# Antibody Fv variants against very short patch repair endonuclease

The target is bacterial very short patch repair endonuclease.

Target sequence: MADKFCPEKRSQIMANIKGRNTAPERLVKSCLRRLKRKYRSNVQTLEGKPDILLVEQKKLIFVHGCFWHGHNGCQRATRPKTNREFWEKKITGNIERDKRCIRSLRQDGWSVLVVWQCQTKDINLLQKRLSRFIMR

Starting Fv, numbered sequentially along each chain: VH: EVQLVQSGAEVKKPGSSVKVSCKASGGSVIYSSLSWVRQAPGQGLEWMGVILLSGRITNYAQKFQGRVTITADESTSTAYMELSSLRSEDTAVYYCARRVLLPNGSKSEYWGQGTLVTVSS VL: NFMLTQPHSVSESPGKTVTISCTRSSGSIGDEFVQWYQQRPGSAPTTVIYEDSYRASGVPDRFSGSIDSSSNSASLTISGLKTEDEADYYCQSYDSIVKSRVFGGGTKLTVL

A model of the two together, with the target as the first chain:
């Protein structure tokens, strides 16, 4: 049965665009729970609104969609063929904003890790990456 | 308008401690970071540490690690810097400075008036 | 650990342009943001430039900040100098290794 649009699918698409509690983000949180690390999610009061705060370690984690944040060298970050000028300007602006935000947070004393969407595909590698960030 | 008002000048003996206060008005301290910076007579600025008021997380300059404690009290909008084991070279004007992210995405930094701490026998 | 080196003093006439340099001793000046502060005698510092080149609120557009990667330095440029610009100026950056803010030694600007 072909449906022209589906409310549930539209809602899933909007949630992914908004970047809150995305599937990659849930995988990162699952790994942190396995590592028995206390965290807060959805940190609205810090610059860039980090997805995860490790309060005891003074560390922040951003979970970036590869397309939206322009993951360099990643096939998920390939620009759309339509509206190329618009999307190139939009993604470049996001990259610049991300750089300035992360730099500012680090200067206030935060350690910051970016976990890209594509880096959540292998859960064992993700857990190793998170464990290394927590320990250093 | 954010204003930072610091406690008054103090005279201390070597080996003692000092606790300087920095009261903010006109805004919440939750959405900002607050640093302490000192300036010895005739000298330049020296950063001591910061408190990230969201989560009450502190970082201290290595030179002051173990002697400085920075705290905050949200109910009174006041931050504190305590420096222990005072020596004569700790004589300085102590400033608090608050960095604020504004709604339009720009940033501002507000400084207190300074507190002179004199360490002499 | 790096140092930020500024000239001890500079002077220039009203209406002219002055540039105050801030040279980083090791690592790249572009690795971390540079701020600039103005301090008049007897007063607390005030921010004039943040994040390399953005003017703080209320700072005239005759103040500008820039980064020069080839000389590994930041610069504060003040055009149309006024007597009220006479002050000490400090650059500040961040050392990510020791996680500390680093101030330059300061520059006394005299407007003659």

All structures and outcomes here are computed predictions, and none is a laboratory measurement.

## Round 1: heavy S54Y + light Y94K

The starting design is the first template. Its heavy Ser54, in CDR-H2, hydrogen-bonds to target Thr45. Light Tyr94, in CDR-L3, lies against target Arg106 and Gln107 and bonds to the former's backbone.

The binder bearing both replacements is predicted to engage the target less tightly than the template does. Heavy Tyr54 trades the threonine bond for one to target Arg40 and reaches target Val43, Leu46, Leu53 and Trp110. Light Lys94 contacts only target Gln107. A positive charge near target Arg106 may outweigh the new packing, though either replacement could be responsible.

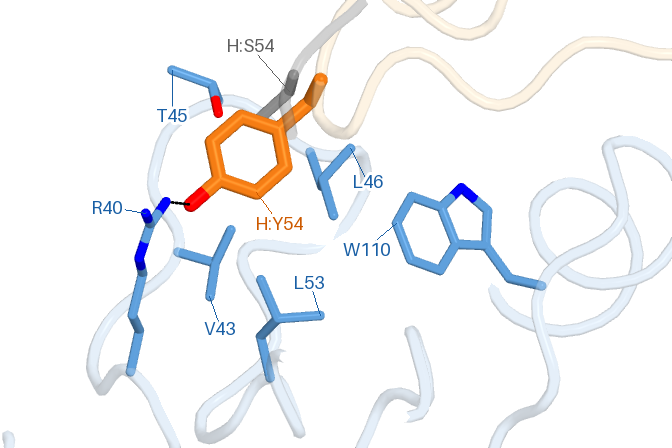
Heavy S54Y near target Arg40, Thr45 and Trp110, with the old side chain gray, the new one orange and target residues blue. In every panel, a dashed line is a polar contact in that particular model; some don't hold up in repeat predictions, and the text doesn't count them.

## Round 2: heavy R99H + light Y54I

Heavy Arg99, in CDR-H3, forms a salt bridge with target Asp108, and light Tyr54, in CDR-L2, rests against target Arg100.

In this variant, the modelled association is weaker than in the template. Both new side chains only graze those partners, and the pose shifts. Histidine is shorter than arginine and mostly uncharged, while isoleucine lacks tyrosine's flat face, so both may contribute.

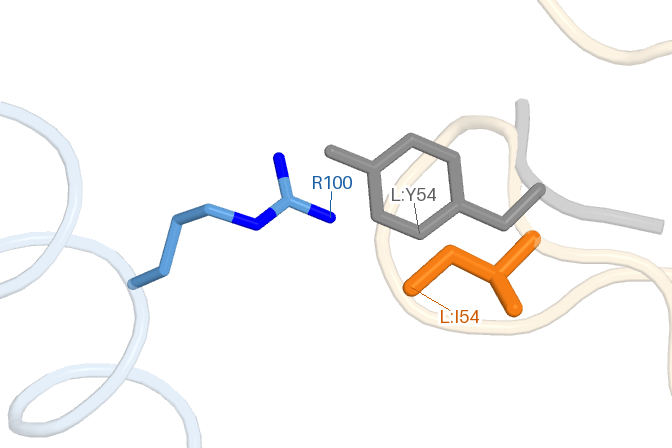
Light Y54I beside target Arg100.

## Round 3: light E32P + light F33H

In CDR-L1, light Glu32 only brushes target Arg103 and Gln107, while light Phe33 nestles among target Arg100, Arg103, Ser104 and Gln107.

Predicted binding deteriorates sharply. No reliable pose emerges, so the new contacts are unknown. Proline may distort the loop, and histidine may cover the target helix less well than phenylalanine.

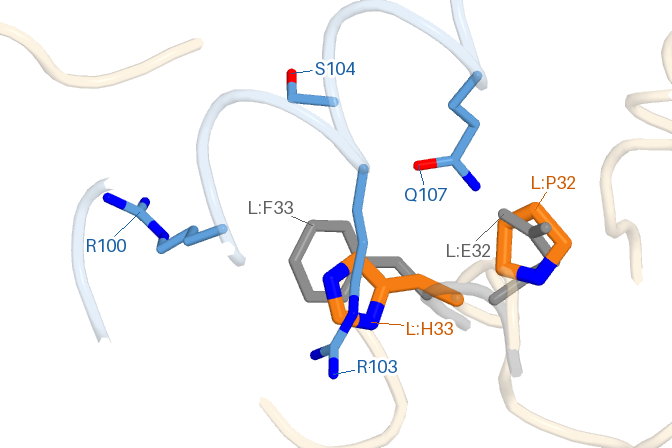
Light E32P + light F33H with target Arg100, Arg103, Ser104 and Gln107.

## Round 4: heavy L52I + light G30E

Heavy Leu52, in CDR-H2, leans on target Trp110, and light Gly30, in CDR-L1, hardly reaches target Arg103.

The pair is predicted to be binding-neutral, and the template stays. Heavy Ile52 keeps the tryptophan contact and adds target Asp108, while light Glu30 bonds through its backbone to target Arg103. Hydrogen bonds to target Lys58 and Ser104 disappear elsewhere, perhaps cancelling these additions.

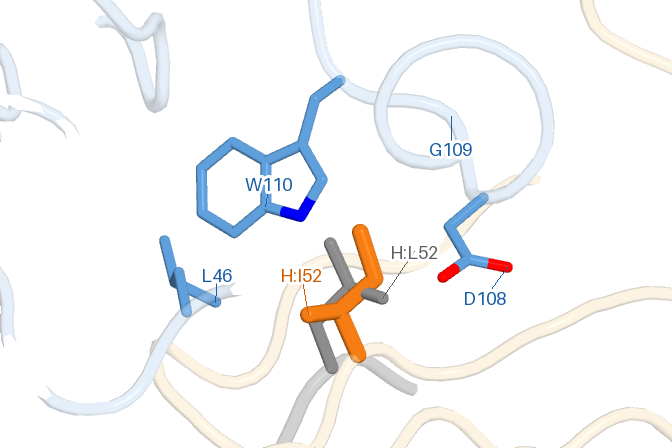
Heavy L52I among target Leu46, Asp108, Gly109 and Trp110.

## Round 5: light F33D + light Y54W

Light Phe33 and light Tyr54 both touch target Arg100, with the phenylalanine also covering the helix as far as target Gln107.

With these replacements in place, the binder underperforms the template in the prediction. The pose is too uncertain to assign contacts. Aspartate might seem suited to an arginine-rich surface, but this round and round 3 suggest that the phenyl ring is worth keeping, although neither isolates it.

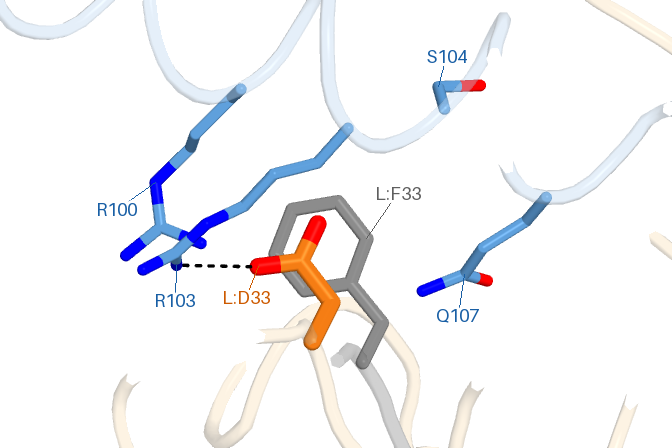
Light F33D with target Arg100, Arg103, Ser104 and Gln107.

## Round 6: heavy L52T + light Y94L

Heavy Leu52 contacts target Trp110, and light Tyr94 spans target Arg106 and Gln107.

The binder bearing this pair is expected to engage the target more tightly than the template does, and it becomes the new template. Heavy Thr52 stays against the tryptophan and hydrogen-bonds to the backbone of target Asp108. Light Leu94 retains only the packing against target Arg106, and heavy Arg99 gains a bond to target Ser104. Threonine's hydroxyl, which leucine and isoleucine lack, may help, as may the reduced bulk at light 94.

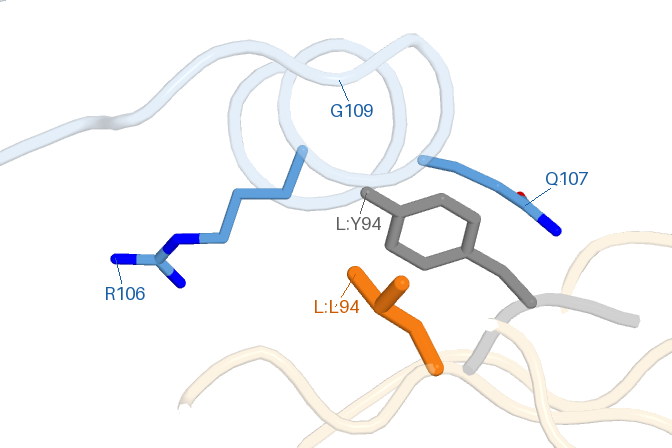
Light Y94L near target Arg106, Gln107 and Gly109.

## Round 7: heavy V50H + heavy K107L

Heavy Val50, in CDR-H2, makes marginal contact with target Asp108. Heavy Lys107, in CDR-H3, forms salt bridges with target Glu47 and Asp108 and hydrogen-bonds to target Ser104.

In this variant, the computed association is far weaker than in the template, and no dependable pose is found. Leucine cannot replace the lysine's charge between two acidic residues, which is a likely cause. The larger histidine may also crowd the site.

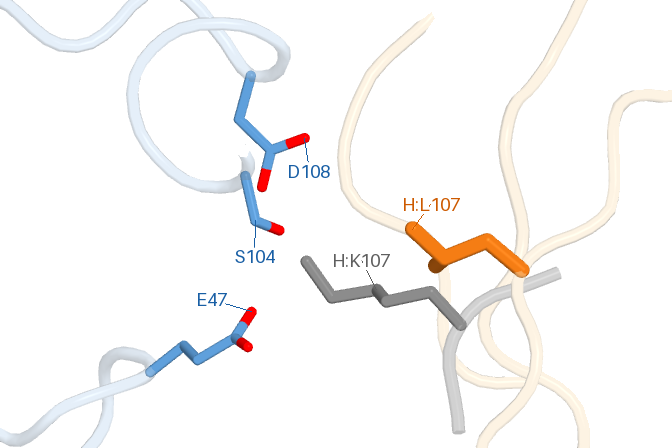
Heavy K107L with target Glu47, Ser104 and Asp108.

## Round 8: light L94V + light K99R

In CDR-L3, light Leu94 sits against target Arg106 and light Lys99 hydrogen-bonds to target Ser111.

Modelled binding improves, and both replacements enter the template. In a shifted pose, light Val94 touches target Arg106 and Gln107. Light Arg99 bonds to the backbones of target Gln57, Lys58 and Gly109, while heavy Thr52 exchanges its round 6 contacts for target Leu46. Arginine's branched tip suits a cluster of carbonyls, but the smaller valine could equally be what allows a better fit.

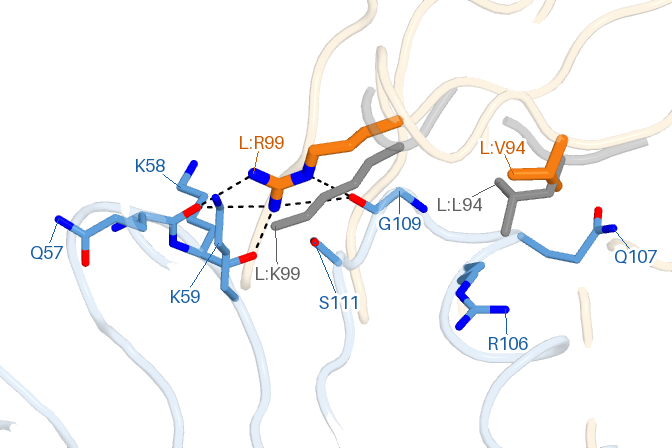
Light L94V + light K99R near target Gln57, Lys58, Arg106 and Gly109, with the old binder laid onto the new pose.

## Round 9: heavy I30K + light R99Q

Heavy Ile30, in CDR-H1, has no consistent target partner, and light Arg99 holds the backbone bonds just described.

The pair is computed to be binding-neutral and is not kept. Heavy Lys30 also finds no partner. Light Gln99 gives up the backbone bonds and lies against target Trp110 and Ser111. The new packing may compensate, or those bonds may matter less than they appear to.

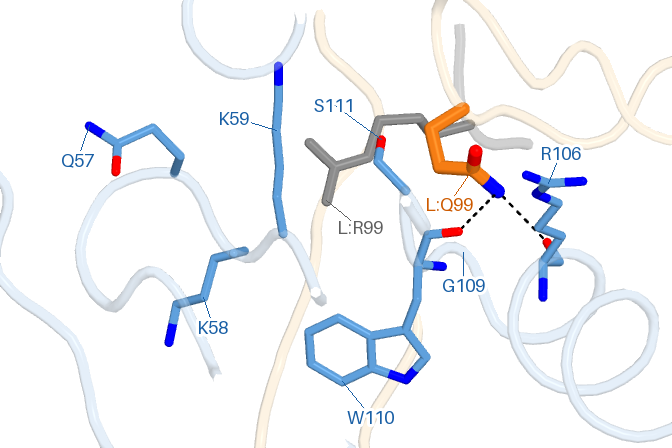
Light R99Q near target Gln57, Lys58, Gly109, Trp110 and Ser111.

## Round 10: heavy Y31N + heavy S54D

Heavy Tyr31, in CDR-H1, covers target Leu46 and Glu47 and hydrogen-bonds to target Asp108. Heavy Ser54 touches target Thr45.

With both in place, the binder is predicted to underperform the template. Heavy Asn31 makes no lasting contact, whereas heavy Asp54 still meets the threonine. Losing tyrosine's reach is the simplest explanation, though a charge beside the target's hydrophobic patch could also be costly.

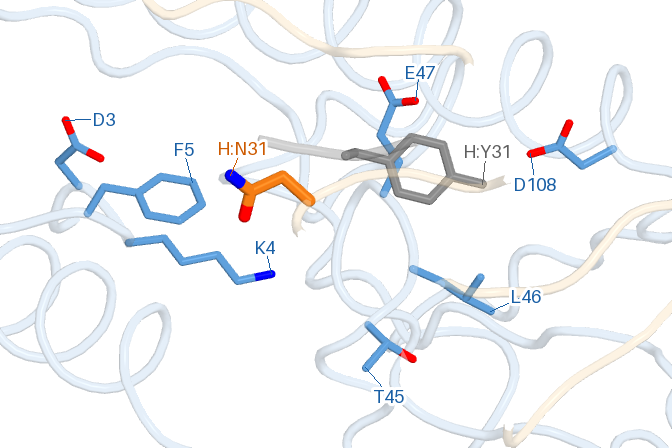
Heavy Y31N with target Thr45, Leu46, Glu47 and Asp108.

## Round 11: heavy I30L + light S96I

Heavy Ile30 has no stable contact, and light Ser96, in CDR-L3, just skims target Arg106.

The binder bearing these replacements is modelled to engage the target about as tightly as the template does, so neither is retained. Heavy Leu30 remains unengaged, and light Ile96 settles against the arginine. This contact is probably too peripheral to matter.

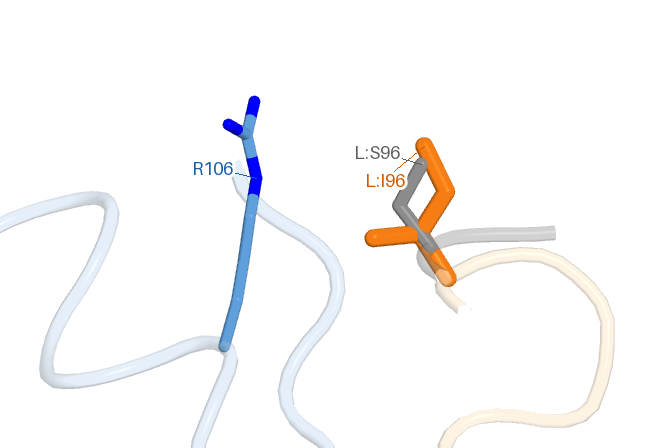
Light S96I beside target Arg106.

## Round 12: heavy N59R

Heavy Asn59, in CDR-H2, bonds to the backbone of target Asp108 and rests on target Gly109.

In the N59R variant, the predicted association is weaker than in the template. Heavy Arg59 bonds to the glycine's backbone instead. Heavy Val50 and Thr52 lose packing, and light Arg99 loses its bond to target Gln57. The long, charged side chain probably disturbs its neighbors, including the light-chain arginine that already contacts this glycine.

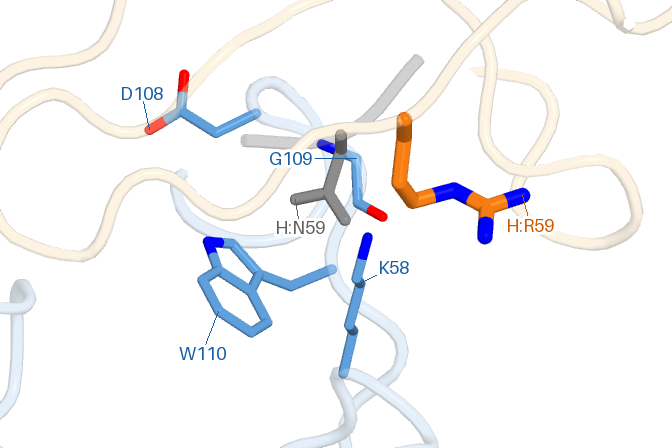
Heavy N59R near target Lys58, Asp108, Gly109 and Trp110.

## Round 13: heavy S33T + light D31Y

Heavy Ser33, in CDR-H1, hydrogen-bonds to target Asp108. Light Asp31, in CDR-L1, bonds through its backbone to target Arg103.

Computed binding remains comparable, and the template is unchanged. Both bonds survive, presumably because threonine keeps a hydroxyl and a backbone bond depends little on the side chain.

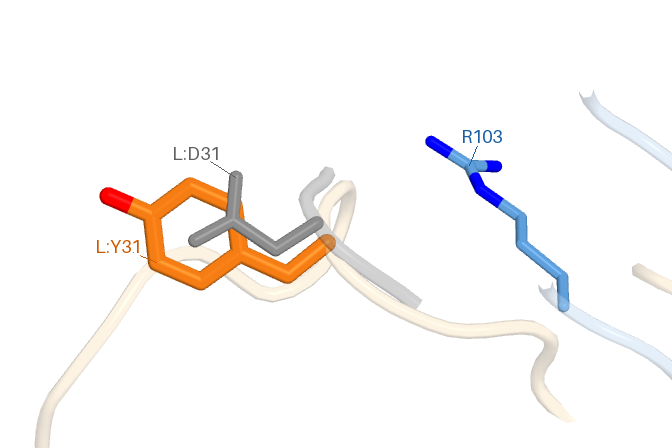
Light D31Y beside target Arg103.

## Round 14: heavy G55L

Heavy Gly55, in CDR-H2, has only glancing contact with target Thr45.

G55L is a predicted gain for binding and joins the template. Heavy Leu55 fits against target Val43, Leu46 and Trp110. Heavy Thr52 now bonds to that tryptophan, and heavy Ser54 regains its bond to target Thr45. This lone replacement accounts for the gain, probably by burying a hydrophobic patch that glycine leaves open.

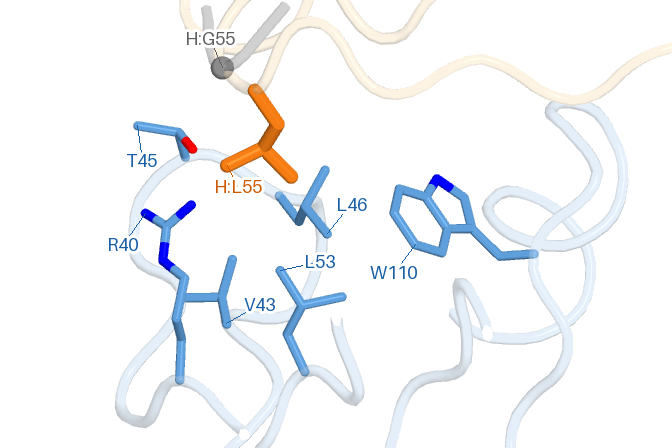
Heavy G55L among target Val43, Thr45, Leu46 and Trp110.

## The final design

The best design carries heavy L52T + heavy G55L + light Y94V + light K99R. Its predicted binding is far better than that of the start, and its interface is modelled with confidence.

Final sequence: VH: EVQLVQSGAEVKKPGSSVKVSCKASGGSVIYSSLSWVRQAPGQGLEWMGVITLSLRITNYAQKFQGRVTITADESTSTAYMELSSLRSEDTAVYYCARRVLLPNGSKSEYWGQGTLVTVSS VL: NFMLTQPHSVSESPGKTVTISCTRSSGSIGDEFVQWYQQRPGSAPTTVIYEDSYRASGVPDRFSGSIDSSSNSASLTISGLKTEDEADYYCQSVDSIVRSRVFGGGTKLTVL

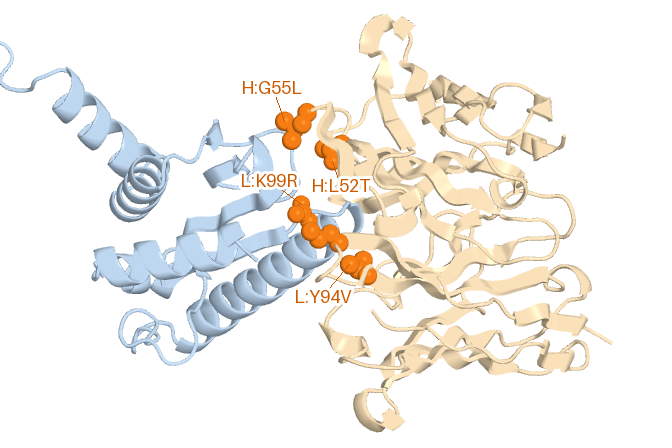
The whole final complex, with the target pale blue, the binder pale orange and side chains that differ from the start as orange spheres.

## What this target wants from a binder

The predictions favor positive charges at heavy 99 and 107, facing target Asp108 and Glu47, supported by the hydroxyls of heavy Tyr31 and a serine or threonine at heavy 33. Along the target helix from Arg100 to Gln107, they favor the rings of light Phe33 and Tyr54 and a compact aliphatic residue at light 94.

The clearest gain comes from leucine at heavy 55, over target Val43, Leu46 and Trp110. Small polar residues at heavy 52, 54 and 59 accompany it. Arginine at light 99 reaches the target backbone around Gly109, though glutamine appears tolerated, and heavy 30 and light 30, 31 and 96 seem permissive.

The predictions disfavor arginine at heavy 59. They also argue against removing the CDR-H3 charges, replacing the aromatics at heavy 31 or light 33 and 54, and placing bulk or charge at heavy 54, although these cautions rest on paired replacements.